Mutating a minibinder against a bacterial abasic site processing protein

The landmark of this site is a tryptophan, set in a loop just beyond the target's N-terminal strand. The target is a bacterial abasic site processing protein, possibly one domain of it, and the binder has 68 residues. All structures and binding effects here are computed predictions, so don't take them as experimental results.

Target sequence: MGHVRIRQQCPYWAKDQSFGLRTINAMSETAAEKPAFRDAIKRRRCLIPADGFYEWVRHGRKEKQPYNFGLVTGSVFAFAGLWDRWRDPKNNILETCTILTTRPNSIVADVHNRMPAILQSEDYERWLDPGITDAATVLDCLKPFDGGLMKKYPVGPRVNRPENDDEECAREVPLKETAATLF

Starting binder: MKLYYFEIIGKFGRKYFVPFVRIKGDTWVLLDKKNKILAFKSVKEVEEFAKKEGYKLEKSKYPFSIVR

Co-folded model of the target and the binder:
């Protein structure tokens, strides 16, 4: 037996759900009280596998510097997700998911004031257990991930376009000082 | 039991193939003995895993709806 099965109710793992561009709507600190998320946090949790994410430095400038974040090992990990299922006006079943966010850890804090909630592997089973509906117990899984297990590096502007998802998007570039600073 | 897989695009254009099963409408994520998400670098590796563990591999990637 080379594996263990853990129940996840939503198979939402599409690449076009890019986290760095769209991951800011479900804050772990408030999800239990927000109408959009409070039932999902109790009953409709999921894992969202990823090997990295982008975040942009906010300096109040016109241009933002994107960074790529991931585990030092390069391994696949999971974001904490909430999923929903509903019928559109044509009676089609639609399934959606959203990534929860937390306060940033030490490595993300230099770049952005939020980060995706990354689950520790020992929390997967509890996070996915449909029998656990107590929000406080569930939200205990959403502590900021250990920044010492992560790495970051700056990347080029290709990542700003959703259609660009190739090796060049994840290629490290040197930090570019502002042109005004150098002139 | 059928085995499905989901494709993700990772850094450097790497593709990962994440196997899962469906039981009565629920998705079951597969973890190794160290509680890491099973993720393979190719469909061939998913096929080998499926044979070793006694699954029937569904060759098409799992379909999925996006809400706007």
């Amino acid at each position: 037996m080379g594996h263990v099965r853990i129940r996840q109710q939503c198979p939402y793992w599409a690449k076009d759900q890019s986290f760095g561009l769209r991951t800011i709507n479900a804050m772990s600190e408030t999800a239990a009280e927000k109408p959009a998320f409070r039932d999902a946090i109790k009953r409709r949790r999921c894992l969202i596998p990823a090997d990295g994410f982008y975040e942009w430095v906010r300096h109040g400038r016109k241009e933002k510097q994107p960074y790529n974040f991931g585990l030092v090992t390069g391994s696949v990990f999971a974001f904490a997700g909430l999923w929903d299922r509903w019928r559109d006006p044509k009676n089609n079943i639609l399934e959606t998911c959203t990534i929860l966010t937390t306060r940033p850890n030490s490595i993300v804090a230099d770049v952005h004031n939020r980060m995706p909630a990354i689950l520790q592997s020992e929390d997967y089973e509890r996070w996915l257990d449909p029998g656990i509906t107590d929000a406080a117990t569930v939200l205990d899984c959403l502590k900021p991930f250990d920044g010492g297990l992560m790495k970051k590096y700056p990347v080029g502007p290709r990542v700003n376009r959703p259609e660009n998802d190739d090796e060049e998007c994840a290629r490290e570039v040197p930090l570019k000082e502002t042109a005004a600073t150098l002139f | 039991m059928k085995l499905y897989y989901f494709e993700i695009i990772g850094k450097f254009g790497r593709k990962y193939f994440v196997p899962f099963v469906r039981i009565k409408g629920d998705t079951w994520v597969l973890l190794d003995k160290k509680n890491k998400i099973l993720a393979f670098k190719s469909v061939k590796e998913v096929e080998e895993f499926a044979k070793k563990e006694g699954y029937k591999l569904e060759k098409s990637k799992y379909p999925f709806s996006i809400v706007r």

Initially, binder F6 and F64 rest on that tryptophan, W13, while the binder's third strand pairs with target V4, I6 and Q8. Every mutation is made in the binder, and each variant is compared with the template, meaning the best design so far.

1. V67Y enlarges a residue in the binder's C-terminal tail, where valine rests against target T96. The predicted hold on the target is neither tighter nor looser. The tyrosine only grazes target Y54 and D165, so the ring apparently finds nowhere useful to sit. The template keeps V67.

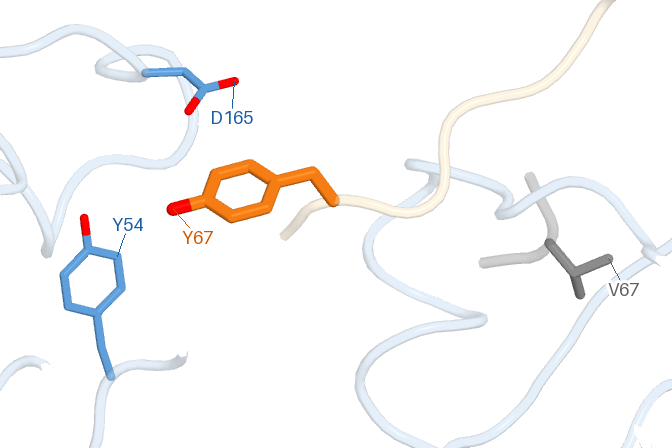
V67Y near target Y54 and D165, with the old side chain gray, the new one orange and target residues blue. Each close-up shows one of several predicted models, with close polar atoms joined by dashes; some don't hold up in repeat predictions, and the text doesn't count them.

2. T27P puts proline in the third strand, where threonine shares a backbone hydrogen bond with target Q8. With it in place, predicted binding is weaker than for the template. No reliable pose emerges, but proline lacks an amide hydrogen and restricts the backbone, so it probably disturbs strand pairing. T27 stays.

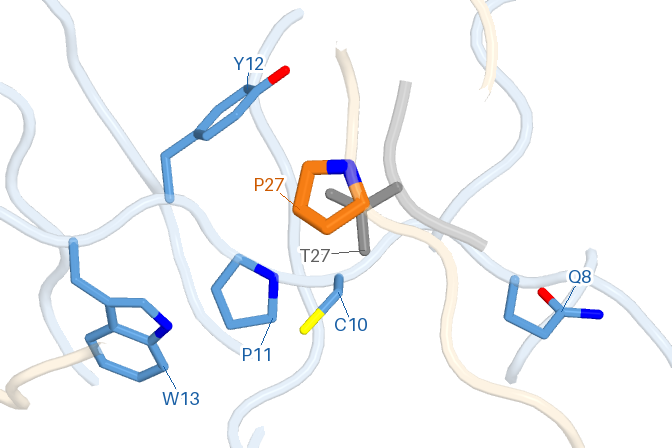
T27P with target Q8, P11, Y12 and W13.

3. V29L lengthens a third-strand residue that pairs with target I6 and contacts Q8 and L47. Following this mutation, the target is expected to be bound better than by the template. Leucine keeps the I6 bond and L47 contact, and the pose shifts: binder I8 reaches target V76, and binder N35 hydrogen bonds to the backbone of target S121. The gain may come from this reseating. V29L is carried forward.

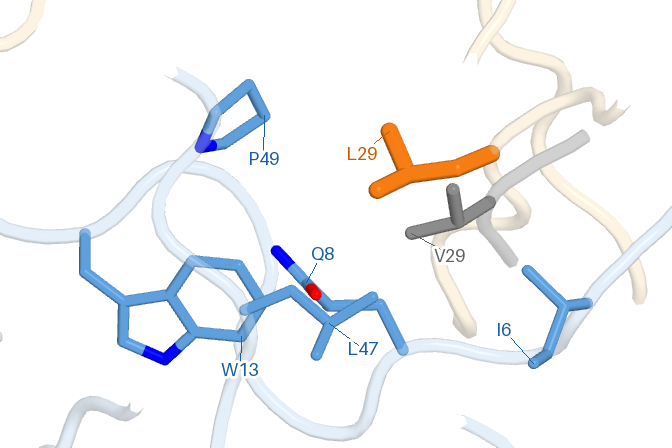
V29L among target I6, Q8, L47 and P49.

4. V67E adds an acid to the tail, where valine now just brushes target L21. Checked in silico, it looks like a major downgrade. There is no trustworthy pose, so contacts can't explain it. Since tyrosine is tolerated on the earlier template, the charge is a likelier culprit than the loss of valine. The mutation is dropped.

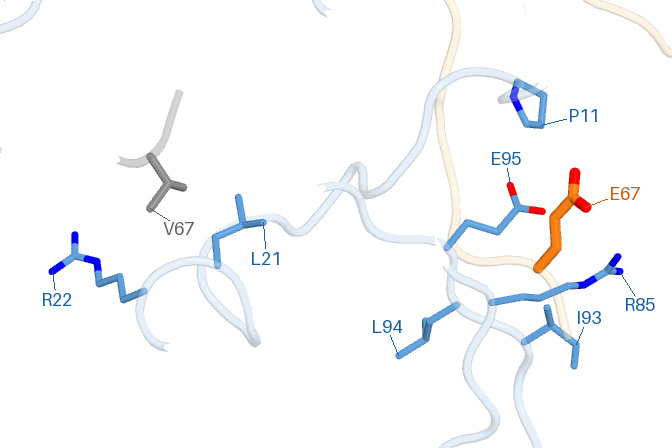
V67E overlaid on the template's pose, near target L21, R22 and E95.

5. Y16N swaps a loop tyrosine lying against target D51 and V76 for a small amide. The modelled effect is a much tighter hold. Asparagine still touches target V76 and hydrogen bonds to D51 and the G74 backbone. Elsewhere, binder K11 gains a backbone bond with target D165 and binder I8 reaches D51, while binder I37 leaves target P49. A short polar group probably suits this polar patch better than a bulky ring. The template becomes Y16N/V29L.

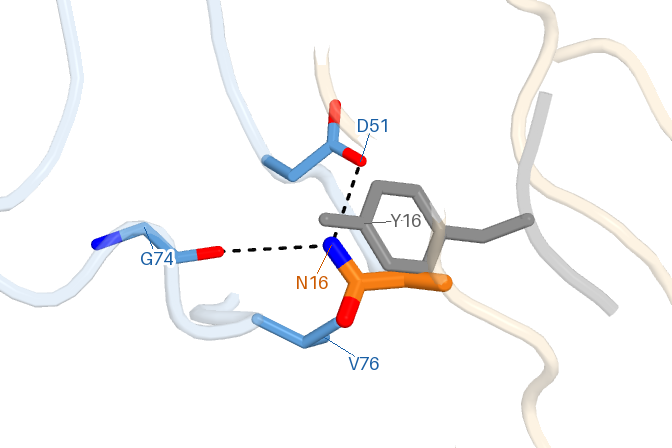
Y16N beside target D51, G74 and V76.

6. I37L moves the branch point of a loop side chain nestled against target V76, A78 and Y124. With leucine there, computed binding is weaker than for the template. It keeps those partners and adds target P49 and F77, so the contacts don't account for the loss. Isoleucine's shape may simply fit with less strain, and it stays.

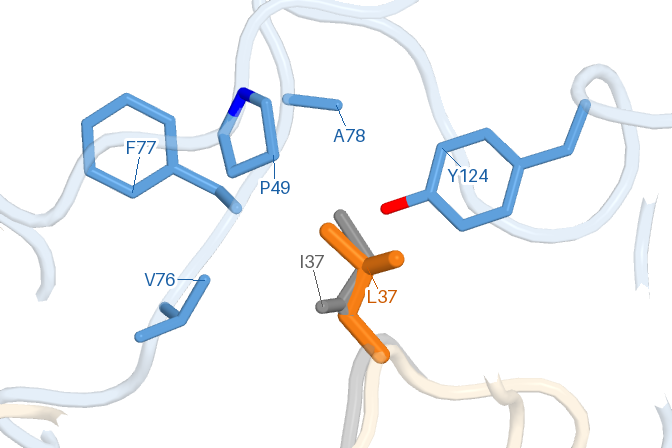
I37L with target P49, V76, F77, A78 and Y124.

7. I66V trims a tail residue that only skims target A14, D16, I48 and P49. After the mutation, the target is predicted to be bound about as well as by the template. Valine settles against target I48, but this seems to be an even trade at a peripheral position. I66 is retained.

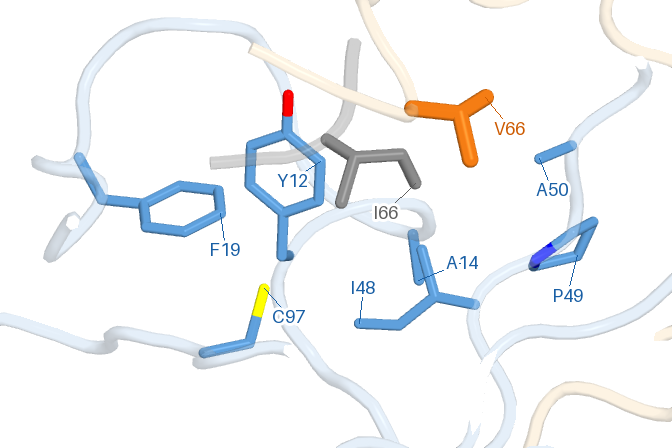
I66V near target A14, I48 and P49.

8. L31K puts a charge on the third strand, where leucine pairs with target V4 and leans on I6 and Y124. In silico, this looks like a large downgrade. Lysine keeps the backbone bond and forms a salt bridge with target E125, but loses Y124, and binder K11 lets go of target D165 and C169. The ion pair probably can't repay the lost hydrophobic packing. L31 stays.

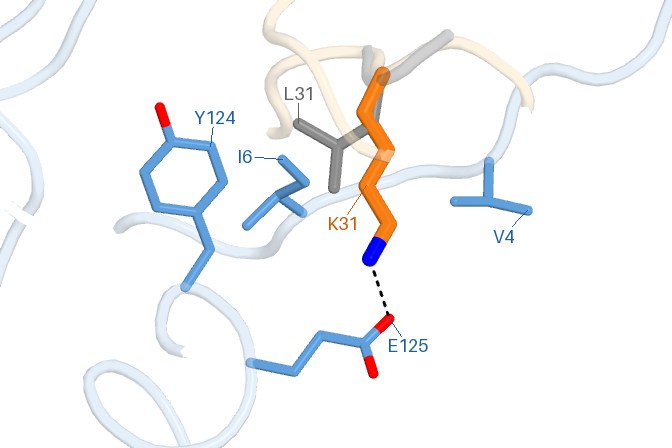
L31K with target V4, I6, Y124 and E125.

9. R68Q neutralizes the side chain of the binder's C-terminal residue, which has no consistent target contact. The predicted hold is essentially unchanged. Glutamine finds no steady partner either, as you might expect at a loose chain end. The salt bridge from binder K15 to target E167 disappears without evident cost. The template is unchanged.

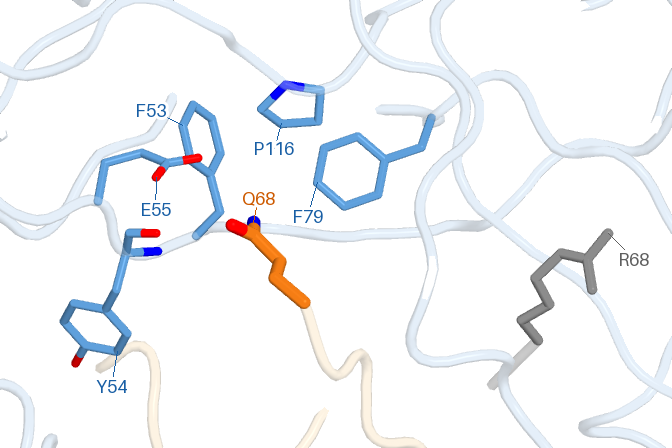
R68Q with target F53, Y54 and E55.

10. L38A shortens a loop leucine that makes only glancing contact with target H3. With alanine in place, modelled binding is about the same as for the template. The glancing contact persists, and small changes elsewhere appear to cancel: binder Y62 gains target A14, while binder E53 loses its contact and Y55 its hydrogen bond with target H3. L38 is kept.

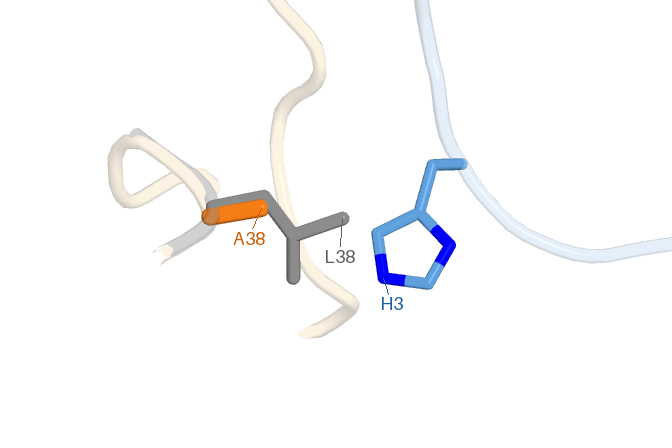
L38A beside target H3.

11. I8R replaces a loop isoleucine tucked against target A50, D51 and V76. Following this mutation, the target is expected to be bound far worse than by the template. No dependable pose is available to inspect. Target D51 might look like a salt bridge partner, but arginine is probably too long and too costly to desolvate here. I8 stays.

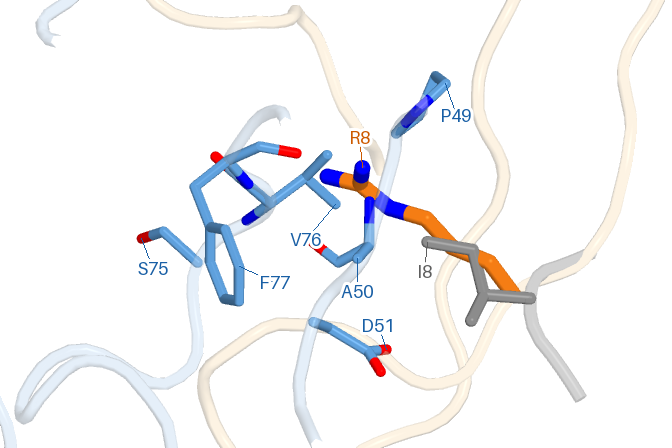
I8R overlaid on the template's pose, near target A50, D51 and V76.

12. I37Q brings an amide to the loop position facing target V76, A78 and Y124. Checked computationally, it looks like a severe downgrade. The binder takes a different pose, with glutamine against target C46, L47 and L128 and hydrogen bonded to the L47 backbone. Together with I37L, this suggests the original patch prefers both a nonpolar side chain and isoleucine's shape. The variant is discarded.

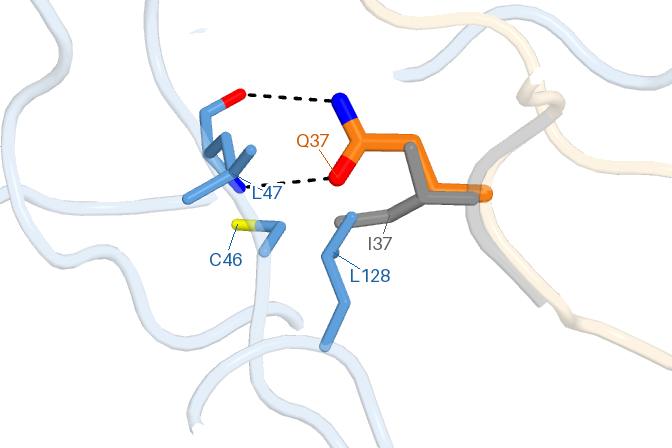
I37Q with target C46, L47 and L128, the old binder overlaid on the new pose.

13. V67I adds a carbon to the tail valine, which in this template lightly touches target Y12. The computed hold is neither tighter nor looser. Isoleucine merely brushes target Q17. This position's neighbors change from model to model, suggesting it has no defined pocket to fill. V67 remains.

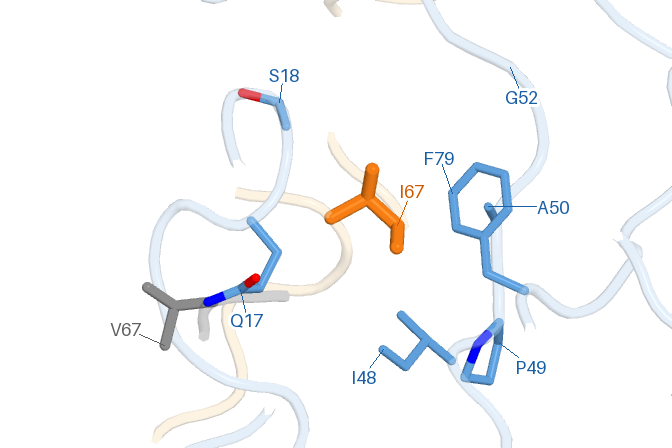
V67I near target Q17, S18 and I48.

14. K15I removes the binder loop lysine that forms a salt bridge with target E167. With isoleucine there, predicted binding is far weaker than for the template. The new residue has no lasting contact, the pose shifts, and binder K11 loses its backbone bonds to target Y54 and D165. Binder R22 also ends up near the target's own K15, a like charge. Since R68Q loses the same salt bridge harmlessly, the wider rearrangement is the likelier cause. The lysine stays.

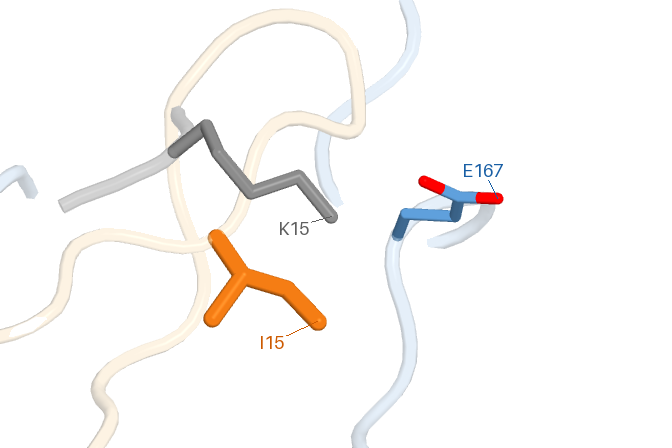
Binder mutation K15I with target E167.

15. D32T alters the loop just after the third strand, where aspartate scarcely reaches target G2 and H3. Afterward, the target is predicted to be bound much worse than by the template. No convincing pose is found, and such faint contacts don't explain the drop. Aspartate often stabilizes turns, so it may be shaping the binder's own loop. D32 is kept.

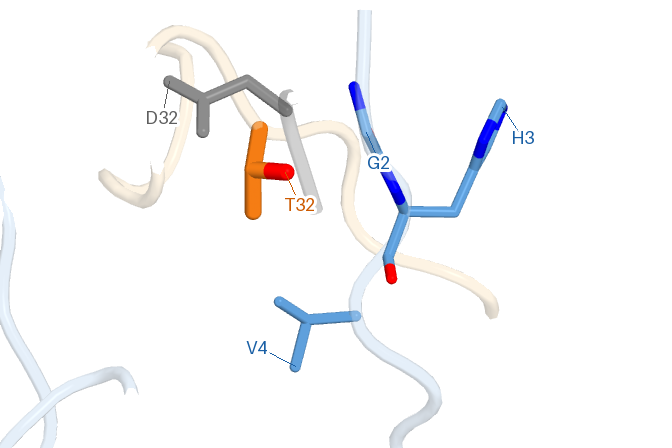
D32T near target G2, H3 and V4.

16. F12H puts a smaller, polar ring where a loop phenylalanine lies on target G52, F53 and Y54 and bonds through its backbone to N68. In silico, it looks like a downgrade. Histidine hydrogen bonds to target D51 instead, while binder I8 loses D51 and binder K11 trades its backbone bond with target D165 for contact with V159. Giving up the aromatic packing probably costs more than the new bonds return. F12 stays.

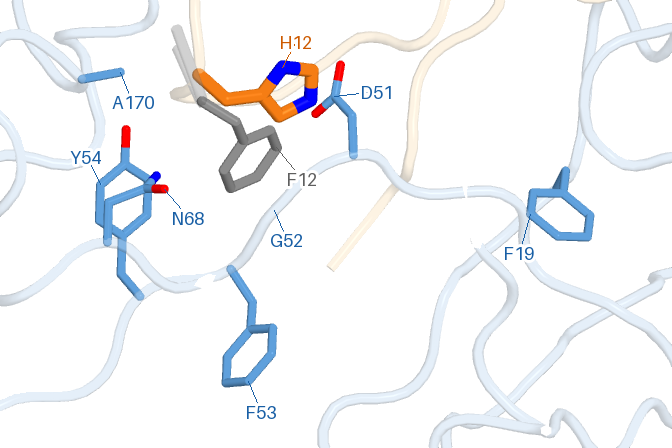
F12H among target D51, G52, F53, Y54 and N68.

The best design overall is Y16N/V29L, which is predicted to bind far better than the starting binder and has a confidently modelled interface.

Final binder: MKLYYFEIIGKFGRKNFVPFVRIKGDTWLLLDKKNKILAFKSVKEVEEFAKKEGYKLEKSKYPFSIVR

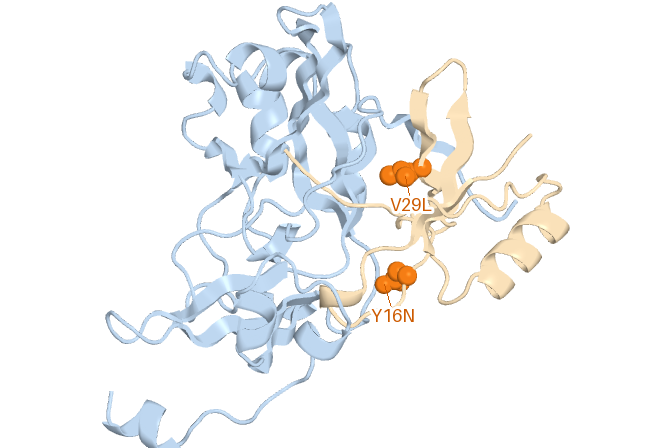
The final complex, with the target pale blue, the binder pale orange and the Y16N/V29L side chains as orange spheres.

So what does this target want? The predictions favor a binder strand that pairs with target V4, I6 and Q8 through positions 31, 29 and 27. They prefer leucine at 29, against target L47 and P49, and leucine at 31, against target I6 and Y124. Nearby, binder position 37 does best as isoleucine on target V76, A78 and Y124. Binder F6 and F64 cover target W13, though no variant tests them.

Around target D51, the predictions favor a mix of chemistries on the binder: a small hydrogen-bonding amide at 16, a compact hydrophobe at 8 and phenylalanine at 12 for target F53 and Y54. They also favor keeping binder K15 and D32, possibly for loop shape. The backbone bond from binder K11 to target D165 is worth watching, since it appears with Y16N and vanishes in several poorer variants, although none isolates its contribution.

The models disfavor proline at binder position 27, positive charge at 8 or 31, a polar replacement at 12 or 37, and an acid at 67. The other mutations tried at 38 and 66 to 68 make little predicted difference. A new salt bridge or hydrogen bond is not enough by itself: at 12, 31 and 37, the predictions favor keeping the nonpolar packing it would replace.